Recognition of immunity protein Imm1 by a minibinder

A tryptophan, with a tyrosine beside it on a short helix, marks the site considered here on Imm1, an immunity protein from Actinomycetes. Strands and loops supply the rest of the surface offered to a 71-residue minibinder. All structures and changes in binding come from a computer model of the interface, and none is measured.

The target sequence, possibly one domain of the protein, is MTARTSDLLRSNDIDVRQLTPDVDLVDAIRQLSQDPELGCPWSWTLSSLRDDLPWYEQPALSVGVRDAETGALAWQDQPPMVPANGTNTEPVDYWLGGLHHTPMDAHTELPMELVLRAVAEYVRTGERPACVEWIAAR

The starting binder is SKSERRRTRHIANRMIGIIEKYYQTRDVEFLRKKVRPGVEYFLRENPANLATFLSFLEEDDRELFLEIAAQ

Predicted starting complex, target first:
């Protein structure tokens, strides 16, 4: 993993429209999920910001990595959305950019392979990932 | 409501990231461009939410937020 990509992952808010071709965000997140020295679950807010609205009016994708098997997703919209089949019954602790504690809501944890598919789709489209079934957050 | 609390937490998390990006780059124009809409959101939707947000920040984060919001 390059120093530039490592710095990006420590920045807990990532605009996917600003990614340069030398940065493979999906691969970087996969590598992090496989790191035995990760220390704690990490999370990020991914956005695909348009200039015609304030950023707080635009949806975003919350992404979490716990380990090689488990990560998390939430769709930050109005209302906020969670995966229909998320496995955690309670909020679970994550750290934004590996630093700032924040919970991921109940029903957000998923198999890591699905999390990576959703991130890949989001980087490509900037739209809510269709590979996930979404319901209103409970 | 739970939906309002989730949105407030989401916006607060975004504000933390904006402040940290400022620290990494010292790009004042980026900070003004991103922080001011966040403050506008809290003041418009419910000023008590801004106070609540500030109460959960560690002292150093709170001081930085207020310094930049005042500029």
């Amino acid at each position: 993993m390059t120093a530039r990509t490592s710095d990006l992952l420590r920045s807990n808010d990532i605009d996917v429209r600003q990614l340069t071709p030398d940065v493979d965000l999906v691969d970087a997140i996969r590598q992090l999920s496989q790191d035995p020295e990760l220390g704690c679950p990490w999370s990020w807010t991914l956005s695909s910001l348009r200039d015609d609205l304030p950023w707080y009016e635009q949806p975003a994708l919350s992404v979490g990595v716990r380990d090689a098997e488990t990560g998390a997703l939430a769709w930050q919209d109005q209302p906020p959305m969670v995966p229909a089949n998320g496995t955690n019954t309670e909020p679970v602790d994550y750290w934004l950019g590996g630093l700032h504690h924040t919970p991921m809501d109940a029903h957000t944890e998923l198999p890591m392979e699905l999390v990576l598919r959703a991130v890949a789709e989001y980087v490509r489209t900037g739209e809510r990932p269709a590979c996930v079934e979404w319901i209103a957050a409970r | 409501s739970k939906s309002e609390r989730r949105r407030t937490r989401h916006i607060a998390n975004r504000m933390i990231g904006i402040i940290e990006k400022y620290y990494q780059t010292r790009d004042v124009e980026f900070l003004r461009k991103k922080v001011r809409p966040g403050v506008e959101y809290f003041l418009r939707e419910n000023p008590a939410n801004l106070a609540t947000f500030l109460s959960f920040l560690e002292e150093d984060d709170r001081e930085l937020f207020l310094e930049i919001a005042a500029q």

The binder's first helix lays I11, R14, M15 and I18 against the target's W55, while its second brings P37, Y41 and R44 to the target's Y56. Along the first helix, R6 and R9 pair with the target's D105, and I16 and E20 meet the target's H100. Each round alters the current lead, initially this starting design.

The first change, S to R at position 3, is evaluated for binding, and the prediction is neutral. Serine in the binder's first helix only grazes the target's P79 and P80. Arginine rests on both, but the binder's R6 leaves P80, so one contact may simply replace another. The change is not kept.

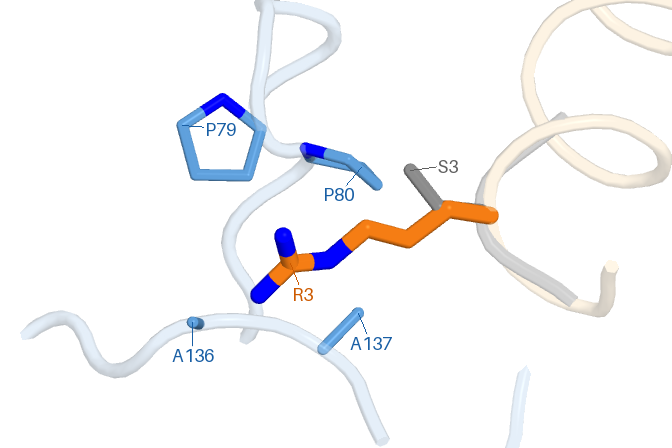
S to R at position 3 near the target's P79, P80, A136 and A137, with the old side chain gray, the new one orange and target residues blue. Here and below, any dashes link polar atoms that lie close in one sampled model; the description keeps to bonds found in a majority of the models.

With I to M at position 16, predicted binding comes out about equal to the current lead's, which stays. Isoleucine lies against the target's H100, whereas the flexible methionine finds no lasting partner. This nonpolar contact appears dispensable.

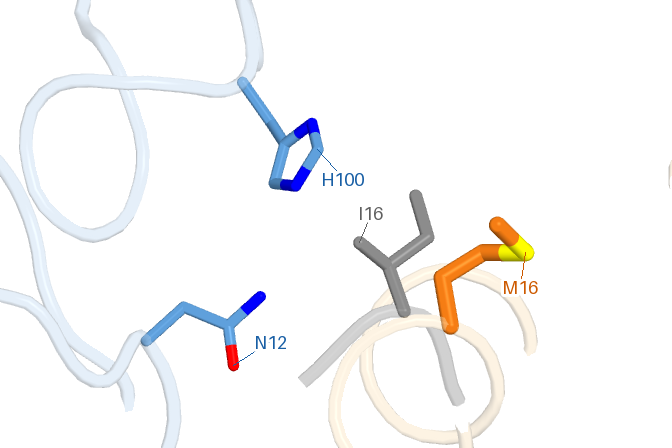
I to M at position 16, with the target's N12 and H100.

The variant with S to M at position 3 keeps its predicted affinity. Methionine settles against the target's P79, which serine only brushes. Two long side chains have now reached this loop without benefit, and serine remains.

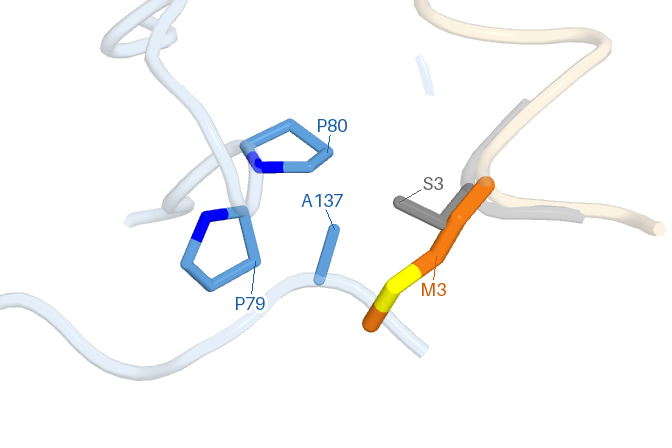
S to M at position 3, with the target's P79, P80 and A137.

Modelling I to V at position 16, E to D at position 20 and G to E at position 38 together suggests far poorer binding. No reliable pose emerges, and the set is dropped. The first two changes shorten the binder's contacts with the target's H100. The third puts a charged side chain where glycine skims the target's W55 and Y56. Crowding there is plausible, but no change is isolated.

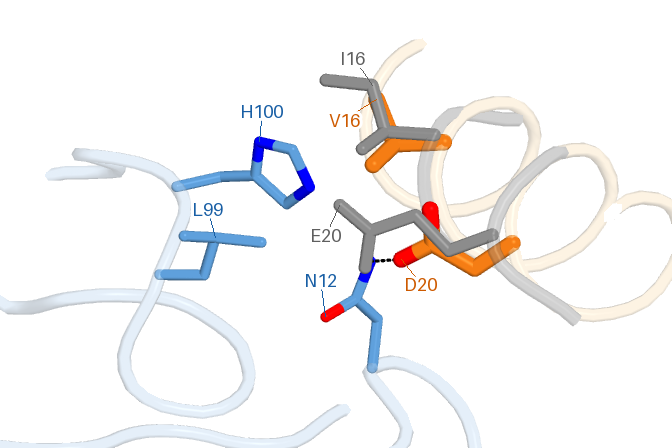
E to D at position 20 and I to V at position 16, with the target's N12, L99 and H100.

Once R to Q at position 9, N to D at position 13 and F to D at position 30 are introduced, the binder is predicted to be neither tighter nor weaker. Position 9 gives up the target's P103 and its salt bridge to D105. Position 13 loses its hydrogen bond to the target's T102, and position 30 makes no lasting contact either way. The lost interactions seem inessential, though new packing of the binder's K2 on the target's R138 may compensate. The lead is unchanged.

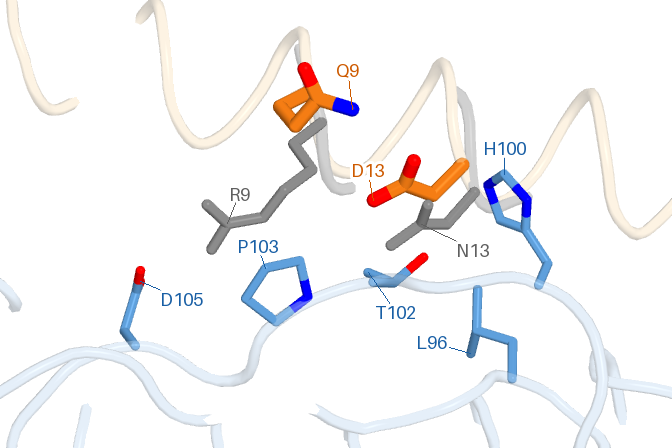
N to D at position 13 and R to Q at position 9, with the target's L96, H100, T102, P103 and D105.

Incorporating K to R at position 34 is predicted to boost affinity, and this variant becomes the current lead. Both residues, in the second helix, make a backbone hydrogen bond with the target's W55, so that contact does not explain the gain. Elsewhere, the binder's Q24 reaches the target's R10 and S11, and the binder's F56 meets the target's H100. The benefit may be indirect.

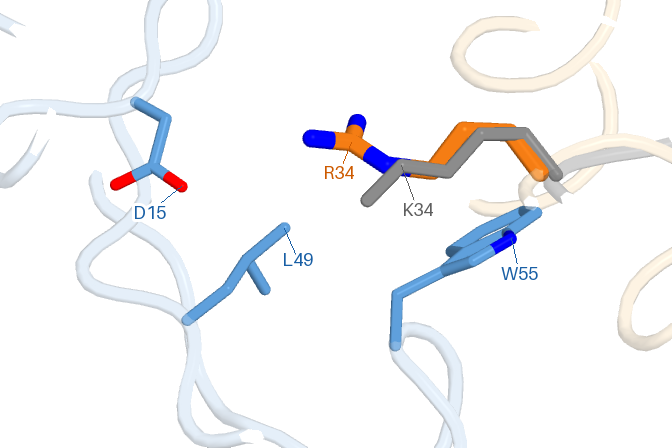
K to R at position 34, with the target's D15, L49 and W55.

S to E at position 3, H to F at position 10 and R to K at position 34 are evaluated together, and the computed call is neutral. Glutamate hardly meets the target. Phenylalanine extends histidine's contact with the target's Q76 to T45 and A60, while lysine pairs with the target's D13 and lies against L49 and W55. The binder's Q24 loses its contacts, so gains and losses may cancel. None of these changes is kept.

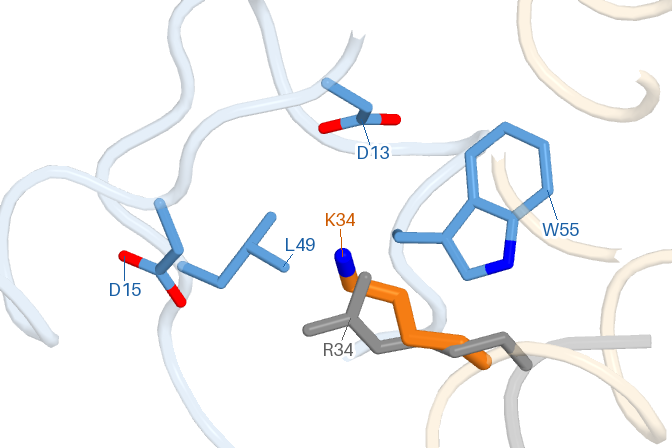
R to K at position 34, with the target's D13, D15, L49 and W55.

With Q to E at position 24, predicted binding comes out stronger, and the change is carried forward. Glutamine in the first helix hydrogen-bonds to the backbone of the target's R10 and touches S11, yet glutamate holds no steady contact. The gain may arise elsewhere, since the binder's R34 now packs against the target's L49, and the binder's E45 against the target's Y56.

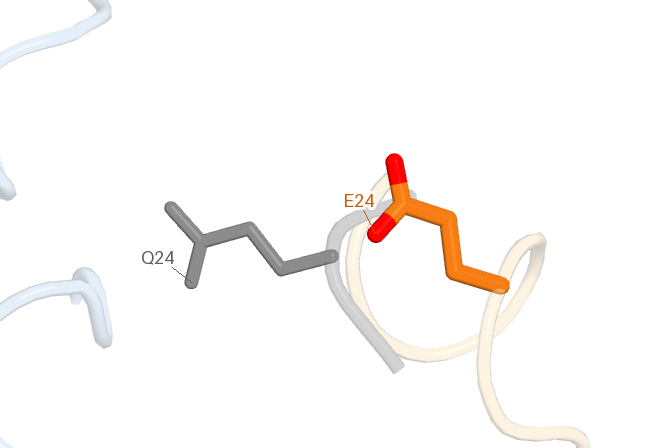
Q to E at position 24, with the old binder laid onto the new pose and no target residue near enough to draw.

The variant with R to K at position 34 alone loses predicted affinity. In the current lead, arginine forms a salt bridge with the target's D13. Lysine keeps the contacts with the target's L49 and W55 but misses that bridge. Arginine's longer reach and broader charged group probably suit this pose, and it stays.

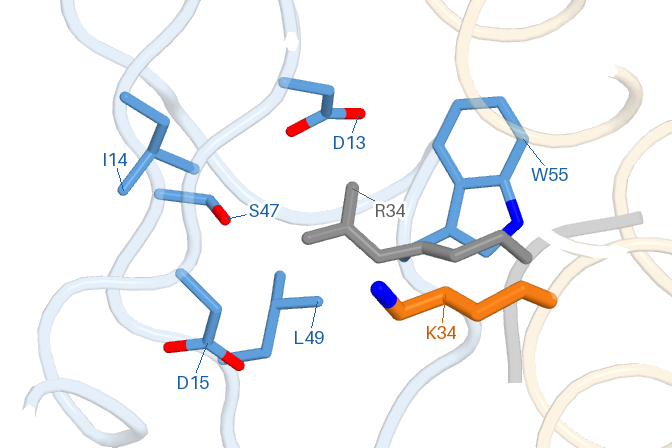
R to K at position 34, with the target's D13, I14, D15, S47, L49 and W55.

Modelling R to Y at position 7 suggests poorer binding, so arginine is retained. Tyrosine preserves the hydrogen bond to the backbone of the target's Y56 and spreads from Q78 onto Q76 and D77. However, the binder's N13, R34 and E45 each lose packing. The rigid ring may fit locally at the expense of the wider interface.

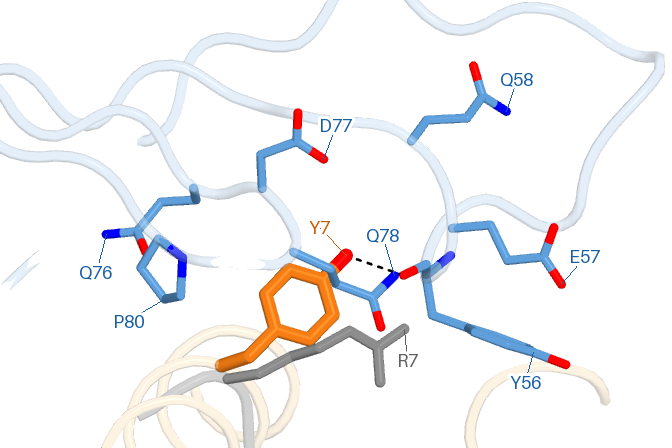
R to Y at position 7, with the target's Y56, E57, Q58, Q76, D77, Q78 and P80.

Once Y to F at position 41 is introduced, the binder is predicted to be far weaker, and the change is discarded. Both rings lie against the target's Y56, although the binder's E45 loses its packing there. Only a hydroxyl has been removed. It may help organize the polar groups around the target's tyrosine, but the contacts do not account for so large a loss.

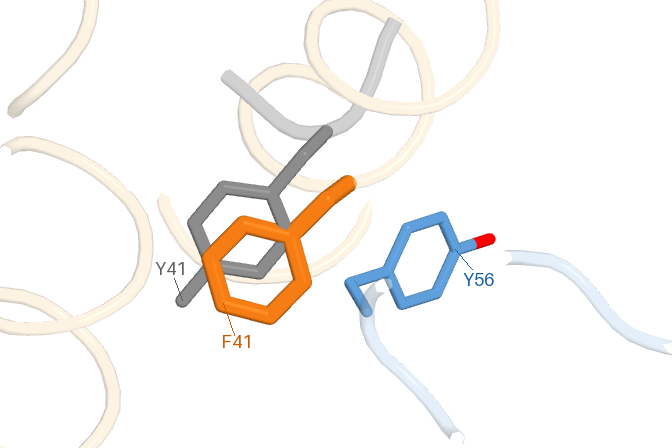
Y to F at position 41, with the target's Y56.

Incorporating I to T at position 11, N to I at position 13 and Y to D at position 41 is expected to reduce affinity sharply. The model finds no trustworthy pose, and the lead stands. The original residues cover the target's W55 and Y56, T102, and Y56, respectively. Smaller polar groups at positions 11 and 41 would be poor partners for aromatic rings, though the individual effects cannot be separated.

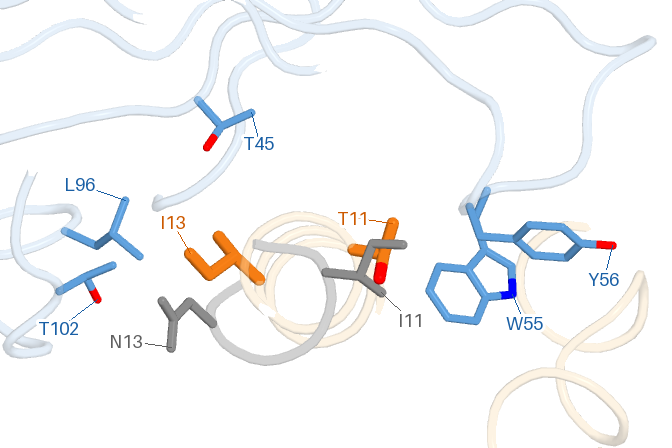
N to I at position 13 and I to T at position 11, with the target's T45, W55, Y56, L96 and T102.

E to M at position 45 is evaluated next, and the prediction is strongly unfavorable. Glutamate in the second helix packs against and hydrogen-bonds to the target's Y56, despite the like charge of the target's E57 nearby. Methionine does neither. A polar tip seems to hold this side chain at the interface, and glutamate stays.

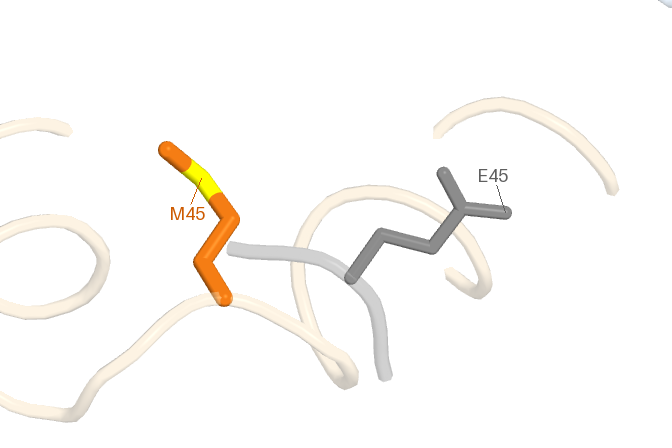
E to M at position 45, with the old binder laid onto the new pose and no target residue near enough to draw.

With Y to L at position 41, predicted binding comes out far weaker than for the current lead. Leucine still touches the target's Y56, but the binder's E45 again loses its packing there. As with phenylalanine, nonpolar contact alone appears insufficient, and tyrosine is retained.

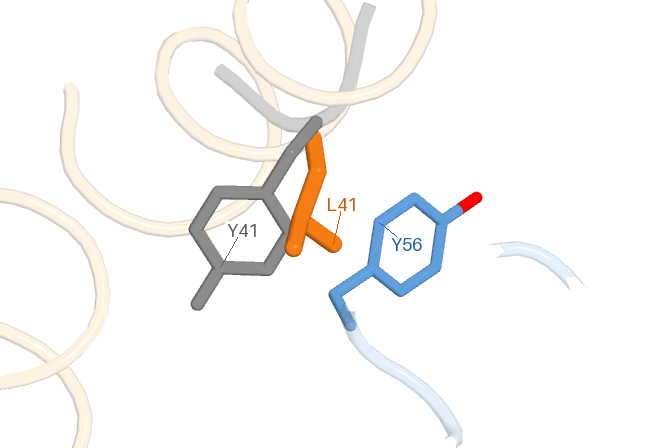
Y to L at position 41, with the target's Y56.

The variant with R to S at position 7, E to S at position 20 and E to R at position 45 keeps its predicted affinity. The serines forfeit hydrogen bonds to the target's Y56 backbone and H100, respectively. Arginine at position 45 stays against the target's Y56 and replaces repulsion from E57 with a salt bridge, which may offset those losses. The set is not adopted.

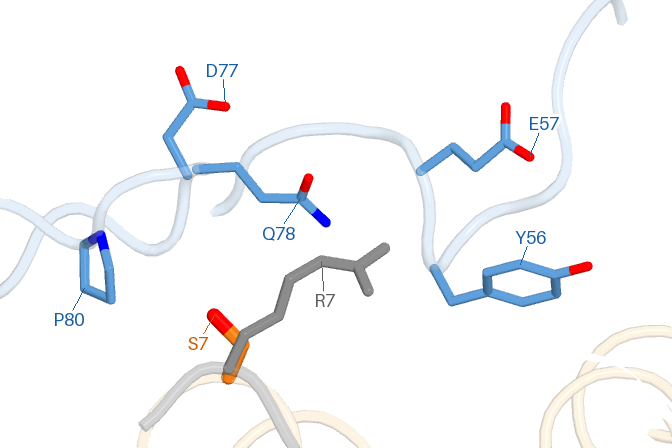
R to S at position 7, with the target's Y56, E57, D77, Q78 and P80.

Modelling K to S at position 2, I to F at position 11 and G to A at position 38 suggests poorer binding. Position 2 loses a faint contact with the target's R138. Phenylalanine still covers the target's W55 and Y56, and alanine now presses on W55, but the binder's R7 loses its hydrogen bond to the target's Y56 backbone. Added bulk may disturb the fit, though no single change can be blamed. The lead stays.

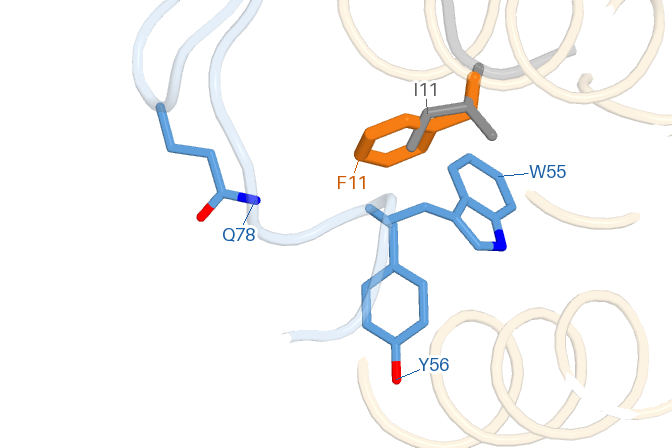
I to F at position 11, with the target's W55, Y56 and Q78.

Once E to D at position 20, R to K at position 34 and D to N at position 61 are introduced, the binder is predicted to be tighter, and all three are kept. The pose shifts. Aspartate retains the hydrogen bond to the target's H100, packs against it and adds a bond to N12. Lysine holds the target's W55 but gives up D13 and L49, while asparagine in the fourth helix just reaches the target's H100. Since lysine alone lowers predicted affinity, the other changes or the combination probably supply the gain.

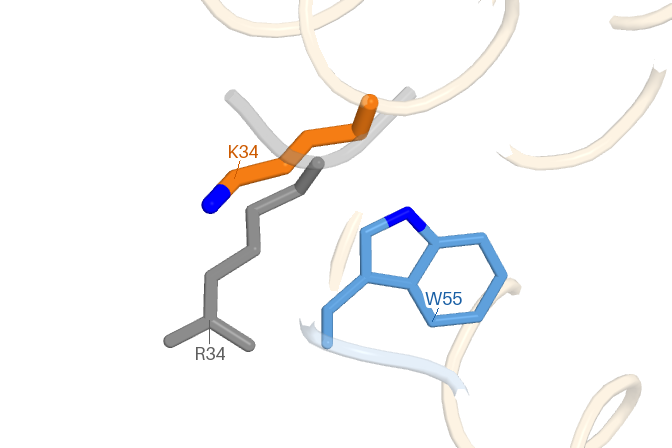
R to K at position 34 beside the target's W55, with the old binder laid onto the new pose.

Incorporating E to A at position 58 is predicted to leave affinity essentially unaltered. Glutamate in this binder loop hydrogen-bonds to the target's H100, and alanine makes no lasting contact. The bond may be redundant because the binder's D20 engages the same histidine. Glutamate stays.

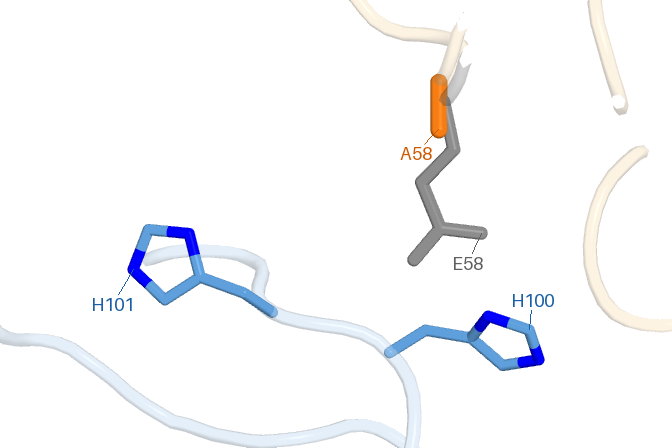
E to A at position 58, with the target's H100 and H101.

The best design is therefore the current lead, predicted to bind far better than the start. It carries D20, E24 and N61, with position 34 back at lysine.

Its sequence is SKSERRRTRHIANRMIGIIDKYYETRDVEFLRKKVRPGVEYFLRENPANLATFLSFLEEDNRELFLEIAAQ

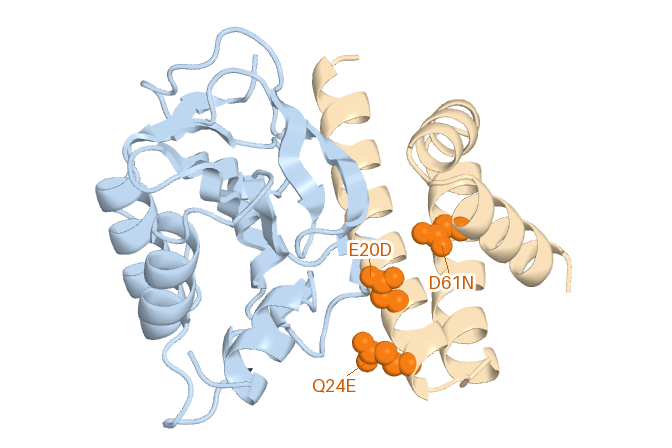
The final complex, with the target pale blue, the binder pale orange and side chains that differ from the start as orange spheres.

For this target, the predictions favor a close fit around W55 and Y56. The binder's I11, M15 and I18 provide nonpolar cover, R14 lies against the tryptophan while pairing with the target's D13, and R7 bonds to the tyrosine's backbone. The clearest preference is for tyrosine at binder position 41, supported by a long polar side chain at position 45. Position 34 suits a basic residue, with the choice depending on the other changes present.

Farther out, the favored design pairs the binder's R6 with the target's D105, places an acid at position 24, and uses a short acid at position 20 to link the target's N12 and H100. Extra contact at position 3 brings no predicted benefit. The predictions argue against purely nonpolar replacements at positions 41 and 45 and against tyrosine at position 7. Less certainly, because these changes come in groups, they discourage enlarging G38 or replacing I11.